Changing a minibinder for Xanthomonas phosphoglycolate phosphatase

The target is phosphoglycolate phosphatase from Xanthomonas: MRRYDLVIFDFDGTLADSFPWFLDTINDVADAFGFRRFEPERLQEIRSLSARELMARSGIRWWRVPAVARRMRALMAAQIERIALFDGVAELLDALARDGVQLALVTSNSRDNVERVLGAELTARFRHIGCGAAVLGKRRKLRAARKACRVPATRALCVGDEIRDADAARKAGIAFAGVGWGYTLPAALQPHTPLPLLQHPADLWDLLGLPSPA

The starting design is a 94-residue minibinder: MSEEELRELKEVFERSLEELLRELLEIISRSDRRELRRKVKEELKEAKSNFRYFLNFYEDDFDDEDDIEKFKEFLKKSIKDFIRELYRKIRERR

Folding the sequences together gives this model.
Amino acid sequence: MRRYDLVIFDFDGTLADSFPWFLDTINDVADAFGFRRFEPERLQEIRSLSARELMARSGIRWWRVPAVARRMRALMAAQIERIALFDGVAELLDALARDGVQLALVTSNSRDNVERVLGAELTARFRHIGCGAAVLGKRRKLRAARKACRVPATRALCVGDEIRDADAARKAGIAFAGVGWGYTLPAALQPHTPLPLLQHPADLWDLLGLPSPA
Amino acid sequence: MSEEELRELKEVFERSLEELLRELLEIISRSDRRELRRKVKEELKEAKSNFRYFLNFYEDDFDDEDDIEKFKEFLKKSIKDFIRELYRKIRERR
């Protein structure tokens, strides 16, 4: 018997390996909008920061943040072929769906970007896809995903790569599993969840109480 | 979010509106009078949308949903006062 009937995934940094693209793109946007460039030599320090701390250090003016976010999503759309799923993710999603686990996605990224990276087959395996910039905070998106999938909070698991994901899941009453391969450094993320971080997508099988495939 | 963290966040938004006001007034000083009102209106609409996005970014830092609603009311009032001040300054530009 599996421990969870629904898994709610974040997208960027959890399913999609978008960070190399981000590193190649953000400084051109920083120059265009006049905020502090991302410093690659300080990468480890930066990856230990919350999103709020990063914004504060960037010097970005508040009224420009959503325009920056829109520019980044548009640039990603123009270069979508550079964005791939992390190794093992496609196989994981396919196998979970075949095993009867409901899948949901909650992300601030655009639906178009998400669907192009997943492709039609994987997109179709998701019972719920909650996309869209600035519509709801993550807590509300998680609640909406769970309700759309008709699963009680005790049977839902959120999987994500940032401190904000962990906080939102906790406040929504949903268990959280952090991934060790995403944006936030494992040492910075681990204190925010009682569950050990996943080191590989396949580790999710044990967490769900499912036999590992081969 | 602590009360101190909330106070600091409010101050950041207020400072951001002051900075935006200065930027818009500089654009206004350089703009053709005929385009002025429409250009300002477009920038203002964009800024309001941008602050709504930012509200949603911070929504998850609040423990209590009543505090989220109070923060939303603060932002609405601040933006409304900002818009009023901007148009007052535009009228004074004569």

All structures and binding effects here are computed, not measured, and may be mistaken.

Q: Trial 1 makes Y53Q, F57L, D63G and E65L. In binder helix 2, Y53 rests on target V65, P66, A133 and A134, and F57 on A51, M55 and R164. Further along, D63 and E65 form salt bridges with target K171 and R143. Would binding suffer?

A: Yes, predicted binding falls sharply, and the binder has no reliable placement. Losing two aromatic rings and two charge pairs at once may be too much, though their shares cannot be separated.

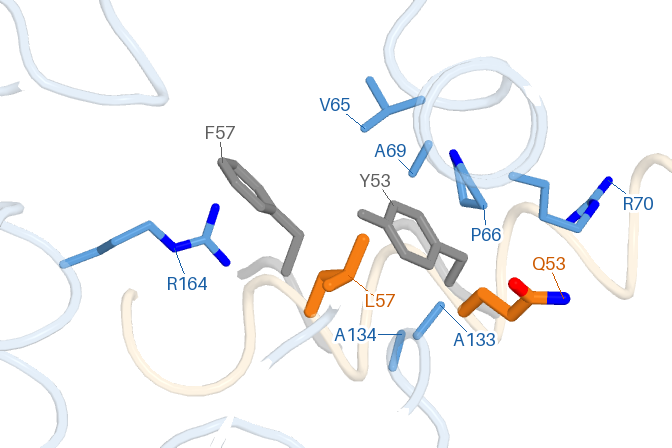
Y53Q and F57L near target V65, P66, A134 and R164, with old side chains gray, new ones orange and target residues blue. Only one of the repeated predictions is pictured each time, with dashes for its possible hydrogen bonds; the description keeps to bonds found in a majority of the models.

Q: Trial 2 combines E19N, E23V and F62K. In helix 1, E19 grazes target R61 and W63, while E23 pairs with R61 and R64. The backbone of loop residue F62 hydrogen-bonds to target R139. Can I order this without worrying about binding?

A: No, a large drop is predicted, with no clear pose. Removing acids and adding a lysine probably suits this arginine-rich surface poorly.

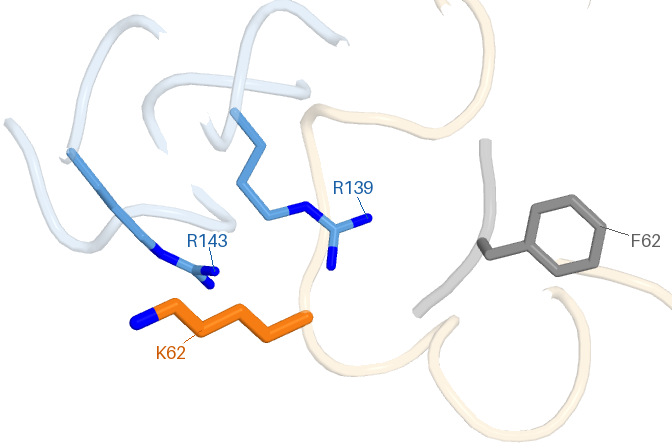
F62K, overlaid on the earlier pose, near target R139 and R143.

Q: Trial 3 makes F13Y, Y53L, N56Q and I68A across the three helices. F13 lies against target W62, Y53 covers the V65/P66 patch, N56 hydrogen-bonds to the backbone of A134, and I68 brushes R139. Should I prioritize it?

A: No, predicted binding falls and the docking becomes uncertain. Leucine may cover the patch less well than tyrosine, but any of the four could contribute.

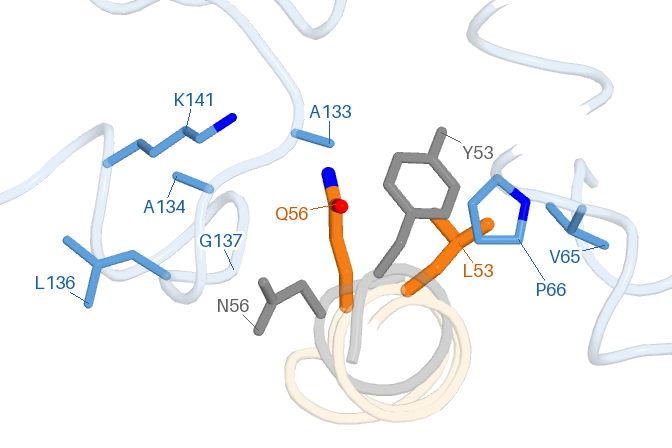
N56Q and Y53L near target V65, P66, A134 and L136.

Q: Trial 4 brings F57E, Y58W and E59Y to helix 2. F57 touches target A51, M55 and R164, Y58 leans on R52, and E59 pairs with R140. Would binding suffer?

A: Yes, it is expected to weaken, and no dependable pose emerges. A charge facing nonpolar A51 and M55 is one plausible cost.

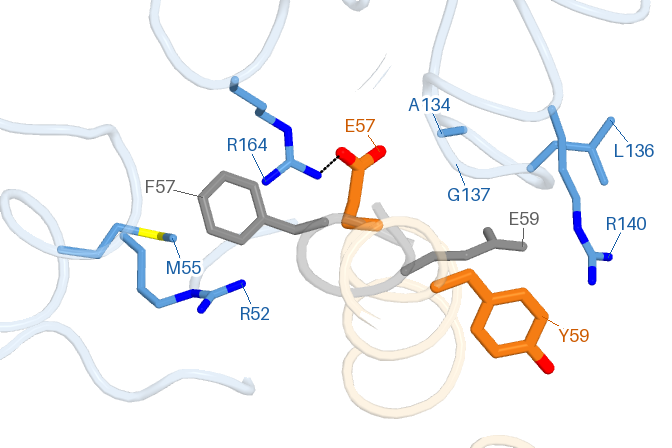
E59Y and F57E near target R52, M55, R140 and R164.

Q: Trial 5 makes only L20N, where a helix 1 leucine sits against target W63. Is it safe to order?

A: Yes, binding should improve, and this becomes the best design so far. N20 still touches W63. Binder F57 gains contact with target W62 and E59 with G137, while S16 loses W62. The small polar side chain may let the binder settle differently, though the contacts give no firm explanation.

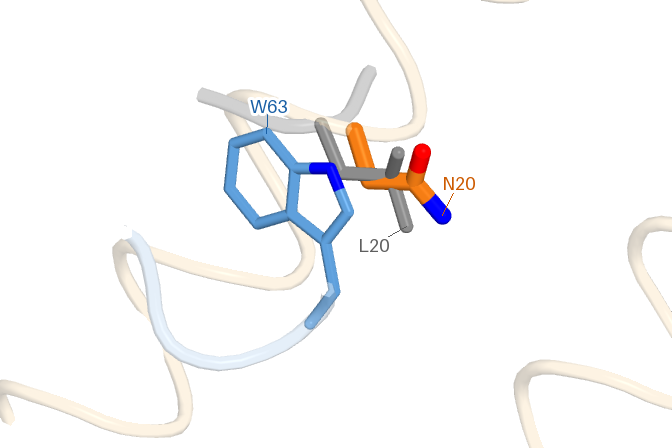
L20N beside target W63.

Q: Trial 6 adds E59V to the L20N design. This helix 2 glutamate touches target G137, pairs with R140 and hydrogen-bonds to R139 through its own backbone. Does it deserve priority?

A: Not particularly, since predicted binding is about the same, and the mutation is not kept. V59 retains only the backbone bond, while nearby contacts shift, with binder L55 now touching target L136. The R140 salt bridge appears dispensable, or is offset by those shifts.

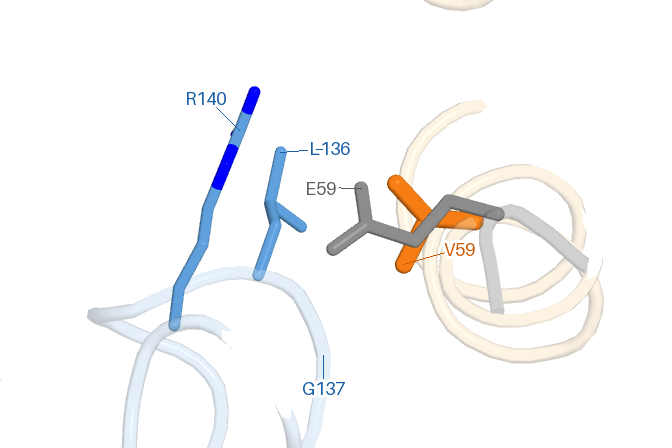
E59V near target L136, G137 and R140.

Q: Trial 7 combines E19D in helix 1 with E46L, S49A and F54L in helix 2. In the best design so far, E19 pairs with target R61, E46 pairs with R70, S49 grazes P66 and R70, and F54 meets W62. Would binding suffer?

A: Yes, the prediction is weaker. D19 and A49 make no lasting contact, and L46 only skims target W63. L54 still reaches W62, but binder F57 and Y58 lose it. The missing salt bridges and reduced aromatic cover could both matter.

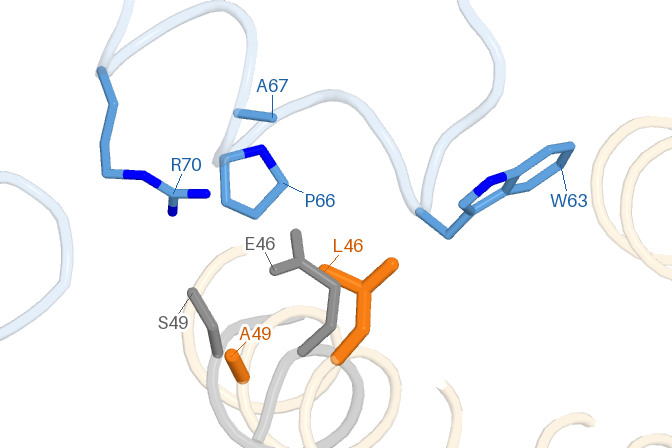
E46L and S49A near target W63, P66 and R70.

Q: Trial 8 makes Y53V, N56Y and D60E in helix 2. Y53 spans target W62, V65, P66, A69 and A133. N56 hydrogen-bonds to the backbone of A133 and A134, and D60 to that of K138 and R139, also pairing with R139's charge. Can I order it without concern?

A: No, binding likely drops. V53 reaches only target V65 and P66, and Y56 turns to R164. E60 keeps the salt bridge but loses the bonds to the target backbone, perhaps because it is too long.

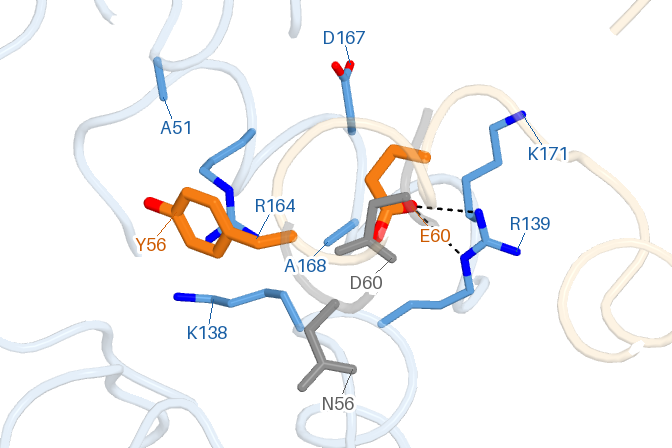
D60E and N56Y near target K138, R139, R164 and K171.

Q: Trial 9 puts R52Y, Y53L and Y58I into helix 2. Binder R52 brushes target A134 and V135, Y53 covers the V65/P66 patch, and Y58 lies on target R52 and W62. Should I prioritize it?

A: No, predicted binding falls steeply, with no settled pose. Branched side chains may be poor substitutes for the two broad tyrosine rings.

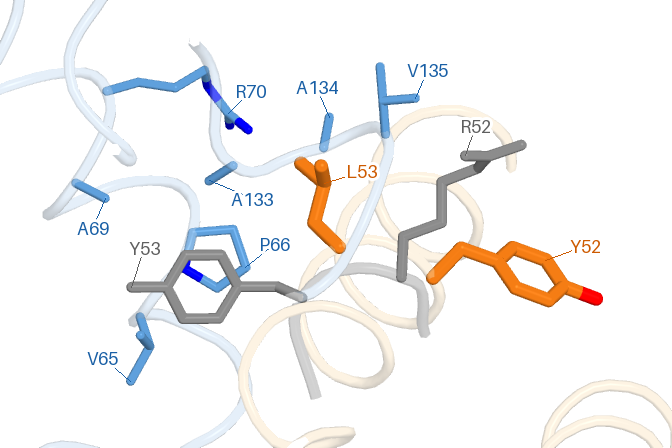
Y53L and R52Y near target V65, P66, A134 and V135.

Q: Trial 10 makes Y53V alone, at the helix 2 position touching target W62, V65, P66, A69 and A133. Would binding suffer?

A: Yes, the computed loss is large. V53 holds only P66, and binder F57 and Y58 also come away from target W62. Here the cost belongs to one mutation. Tyrosine seems to span this nonpolar patch and seat its neighbours in a way short valine cannot.

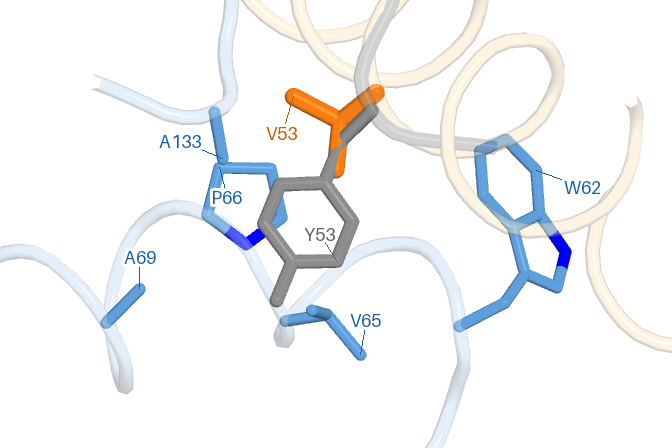
Y53V near target W62, V65, P66, A69 and A133.

Q: Trial 11 combines E46M, Y53V and N56Y in helix 2. E46 pairs with target R70, Y53 spans the patch around P66, and N56 bonds to the backbone of A133 and A134. Is it safe to order?

A: No, binding is expected to fall greatly. M46 only grazes target W63, A67 and R70, V53 touches V65 and P66, and Y56 hydrogen-bonds to R164. Y53V could account for the loss, as it does similar damage alone.

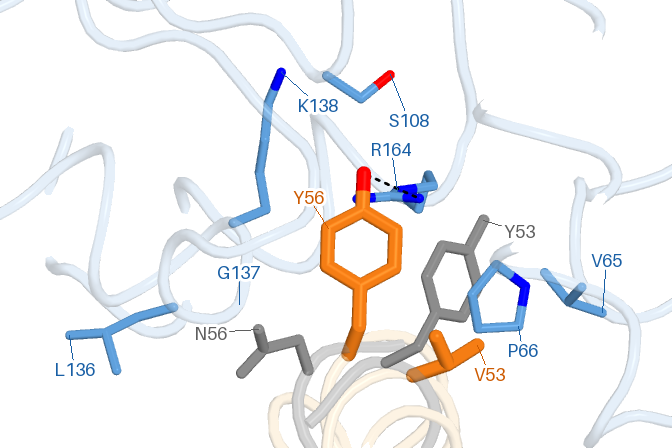
N56Y and Y53V near target V65, P66, L136 and R164.

Q: Trial 12 makes E5D, F57M, D60N and E65L across the three helices. E5 skims target R52, and F57 nestles among A51, R52, M55, W62 and R164. D60 pairs with target R139, and E65 with R139 and R143. Does it deserve priority?

A: No, predicted binding is far weaker and the pose is unresolved. Neutralizing two acids beside target R139 and removing a well-surrounded ring are both plausible causes.

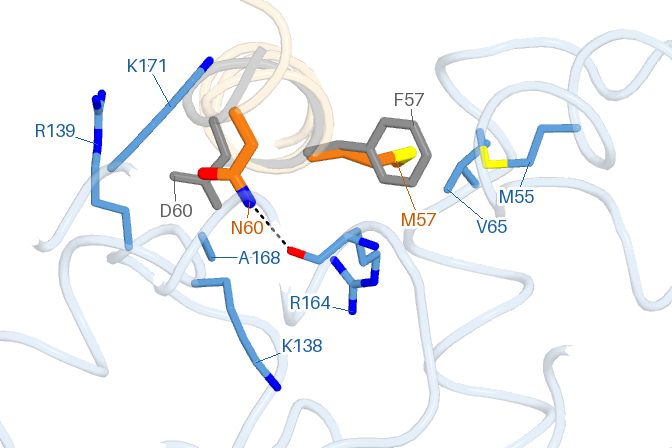
D60N and F57M near target M55, K138, R139 and R164.

Q: Trial 13 makes E23D in helix 1, plus N50S and Y58D in helix 2. E23 pairs with target R61, N50 bonds to the backbone of W63 and touches P66, and Y58 rests on R52 and W62. Would binding suffer?

A: Yes, heavily in the prediction, which finds no trustworthy placement. All three side chains shrink and may fall short of their partners.

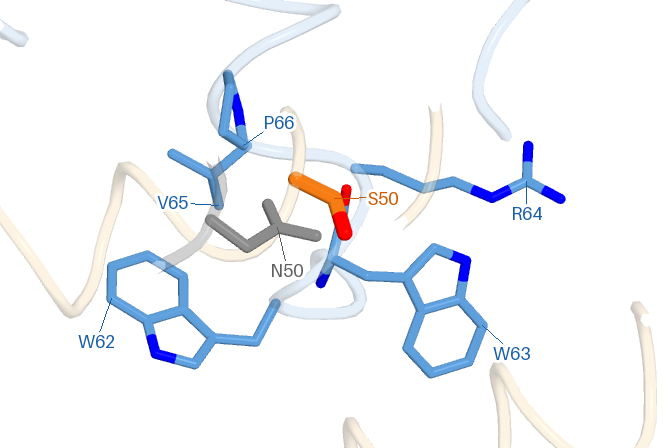
N50S, overlaid on the earlier pose, near target W62, W63 and P66.

Q: Trial 14 makes only S16V. This helix 1 serine sits against target W63 and hydrogen-bonds to its backbone. Can I order it without worry?

A: No, a large loss is predicted, with no convincing pose. Valine has no hydroxyl to make that bond, and its branching may crowd the tryptophan.

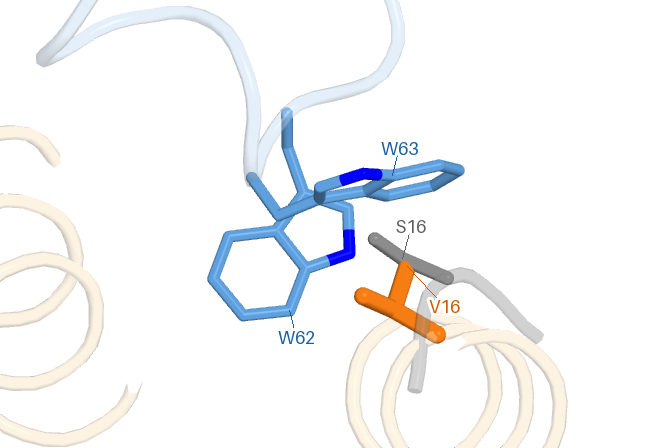
S16V beside target W62 and W63.

Q: Trial 15 makes M1E, E5Y, E19L and E23V in and just before helix 1. M1 and E5 brush target R52, E19 and E23 pair with R61, and E19 also touches W63. Should I prioritize it?

A: No, expected binding drops sharply and the placement is uncertain. As in trial 2, both acids facing target R61 are gone, which suggests that it needs a negative partner.

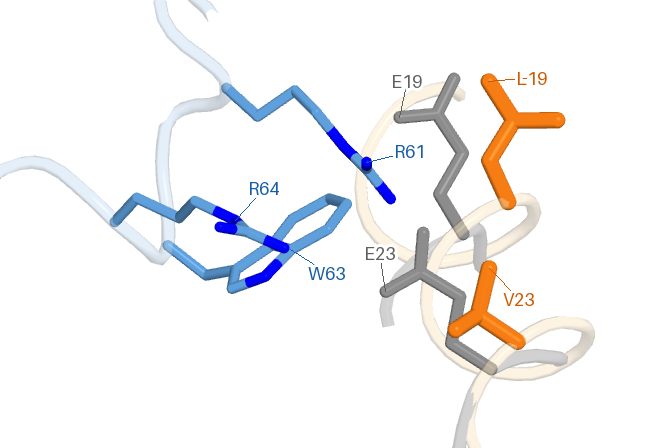
E19L and E23V, overlaid on the earlier pose, near target R61, W63 and R64.

Q: Trial 16 makes E19D in helix 1, plus N50T and N56Y in helix 2. E19 meets target R61 and W63, N50 bonds to the backbone of W63, and N56 to that of A133 and A134. Would binding suffer?

A: No, it is actually predicted to improve, and all three mutations join L20N in the best design so far. D19 has no stable contact, T50 rests on target W62 and W63, and Y56 touches A134 and hydrogen-bonds to R164. Binder Y53 gains A134. Added packing may outweigh the lost bonds, though no single mutation can be credited. The earlier losses with N56Y both included Y53V.

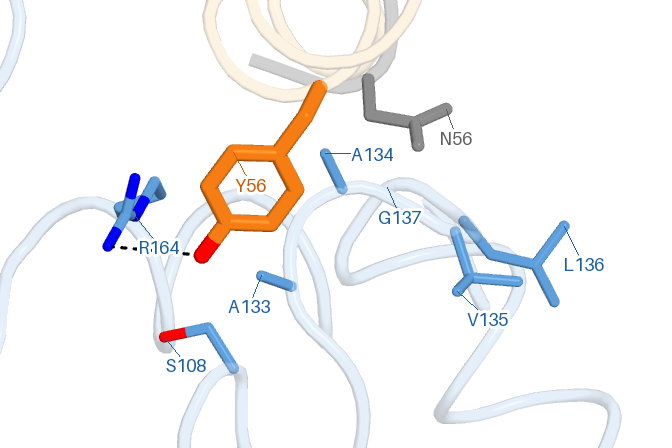
N56Y near target A133, A134, L136 and R164.

Q: Trial 17 adds S49A and Y56R in helix 2, plus K72R and K80R in helix 3. S49 touches target P66, and Y56 touches A134 and R164. K72 lies near the like charge of target R140, and K80 has no regular partner. Is it safe to order?

A: Yes, binding should improve, and all four are kept. A49 stays on target P66, R56 lies against L136, R72 remains near R140 and R80 stays unengaged. Binder F57 gains target R164, while binder E69 loses its salt bridge to R140. Alanine may steady the helix, but the contacts do not clearly explain the gain.

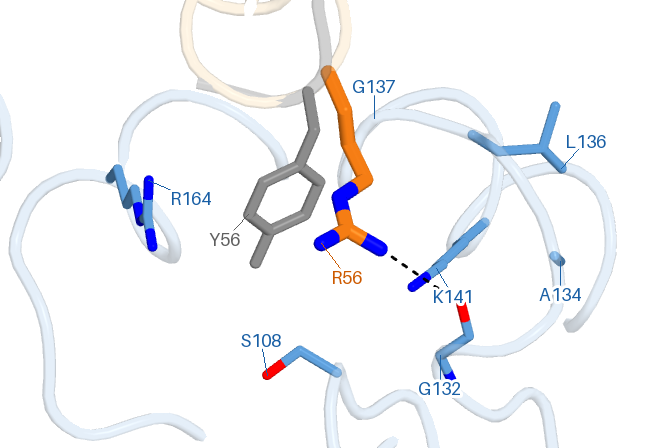
Y56R near target A134, L136, G137 and R164.

The best design overall comes from trial 17 and differs from the start by E19D, L20N, S49A, T50 in place of N50, N56R, K72R and K80R. It is predicted to bind far better, with a confidently modelled interface: MSEEELRELKEVFERSLEDNLRELLEIISRSDRRELRRKVKEELKEAKATFRYFLRFYEDDFDDEDDIEKFREFLKKSIRDFIRELYRKIRERR

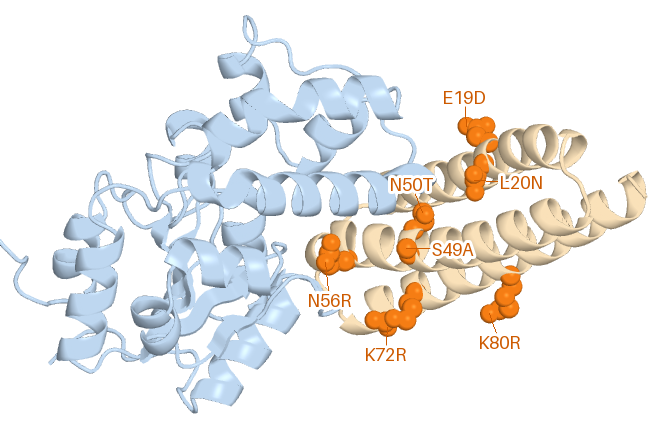
The final complex, with the target pale blue, the binder pale orange and side chains that differ from the start as orange spheres.

The predictions favor aromatic cover from binder helix 2. The clearest case is Y53 over target V65, P66 and A69, with a hydrogen bond to R73 in the final model. F54, F57 and Y58 gather around target W62, although their replacements were only tried alongside other mutations. Beside target W63, small polar side chains are favored: serine at binder position 16, asparagine at 20, which hydrogen-bonds to W63 in the final model, and, less certainly, threonine at 50.

The predictions also favor acids facing the target's positive charges: binder E23 for R61, E46 for R70, D60 for R139 and the adjoining backbone, D63 for K171 and E65 for R143. That evidence comes from combined mutations, and not every acid is needed, since position 59 tolerates valine. Position 56 accepts both tyrosine and arginine in improved designs. The changes to avoid are shrinking Y53, putting valine at position 16, and stripping away several rings or acids together.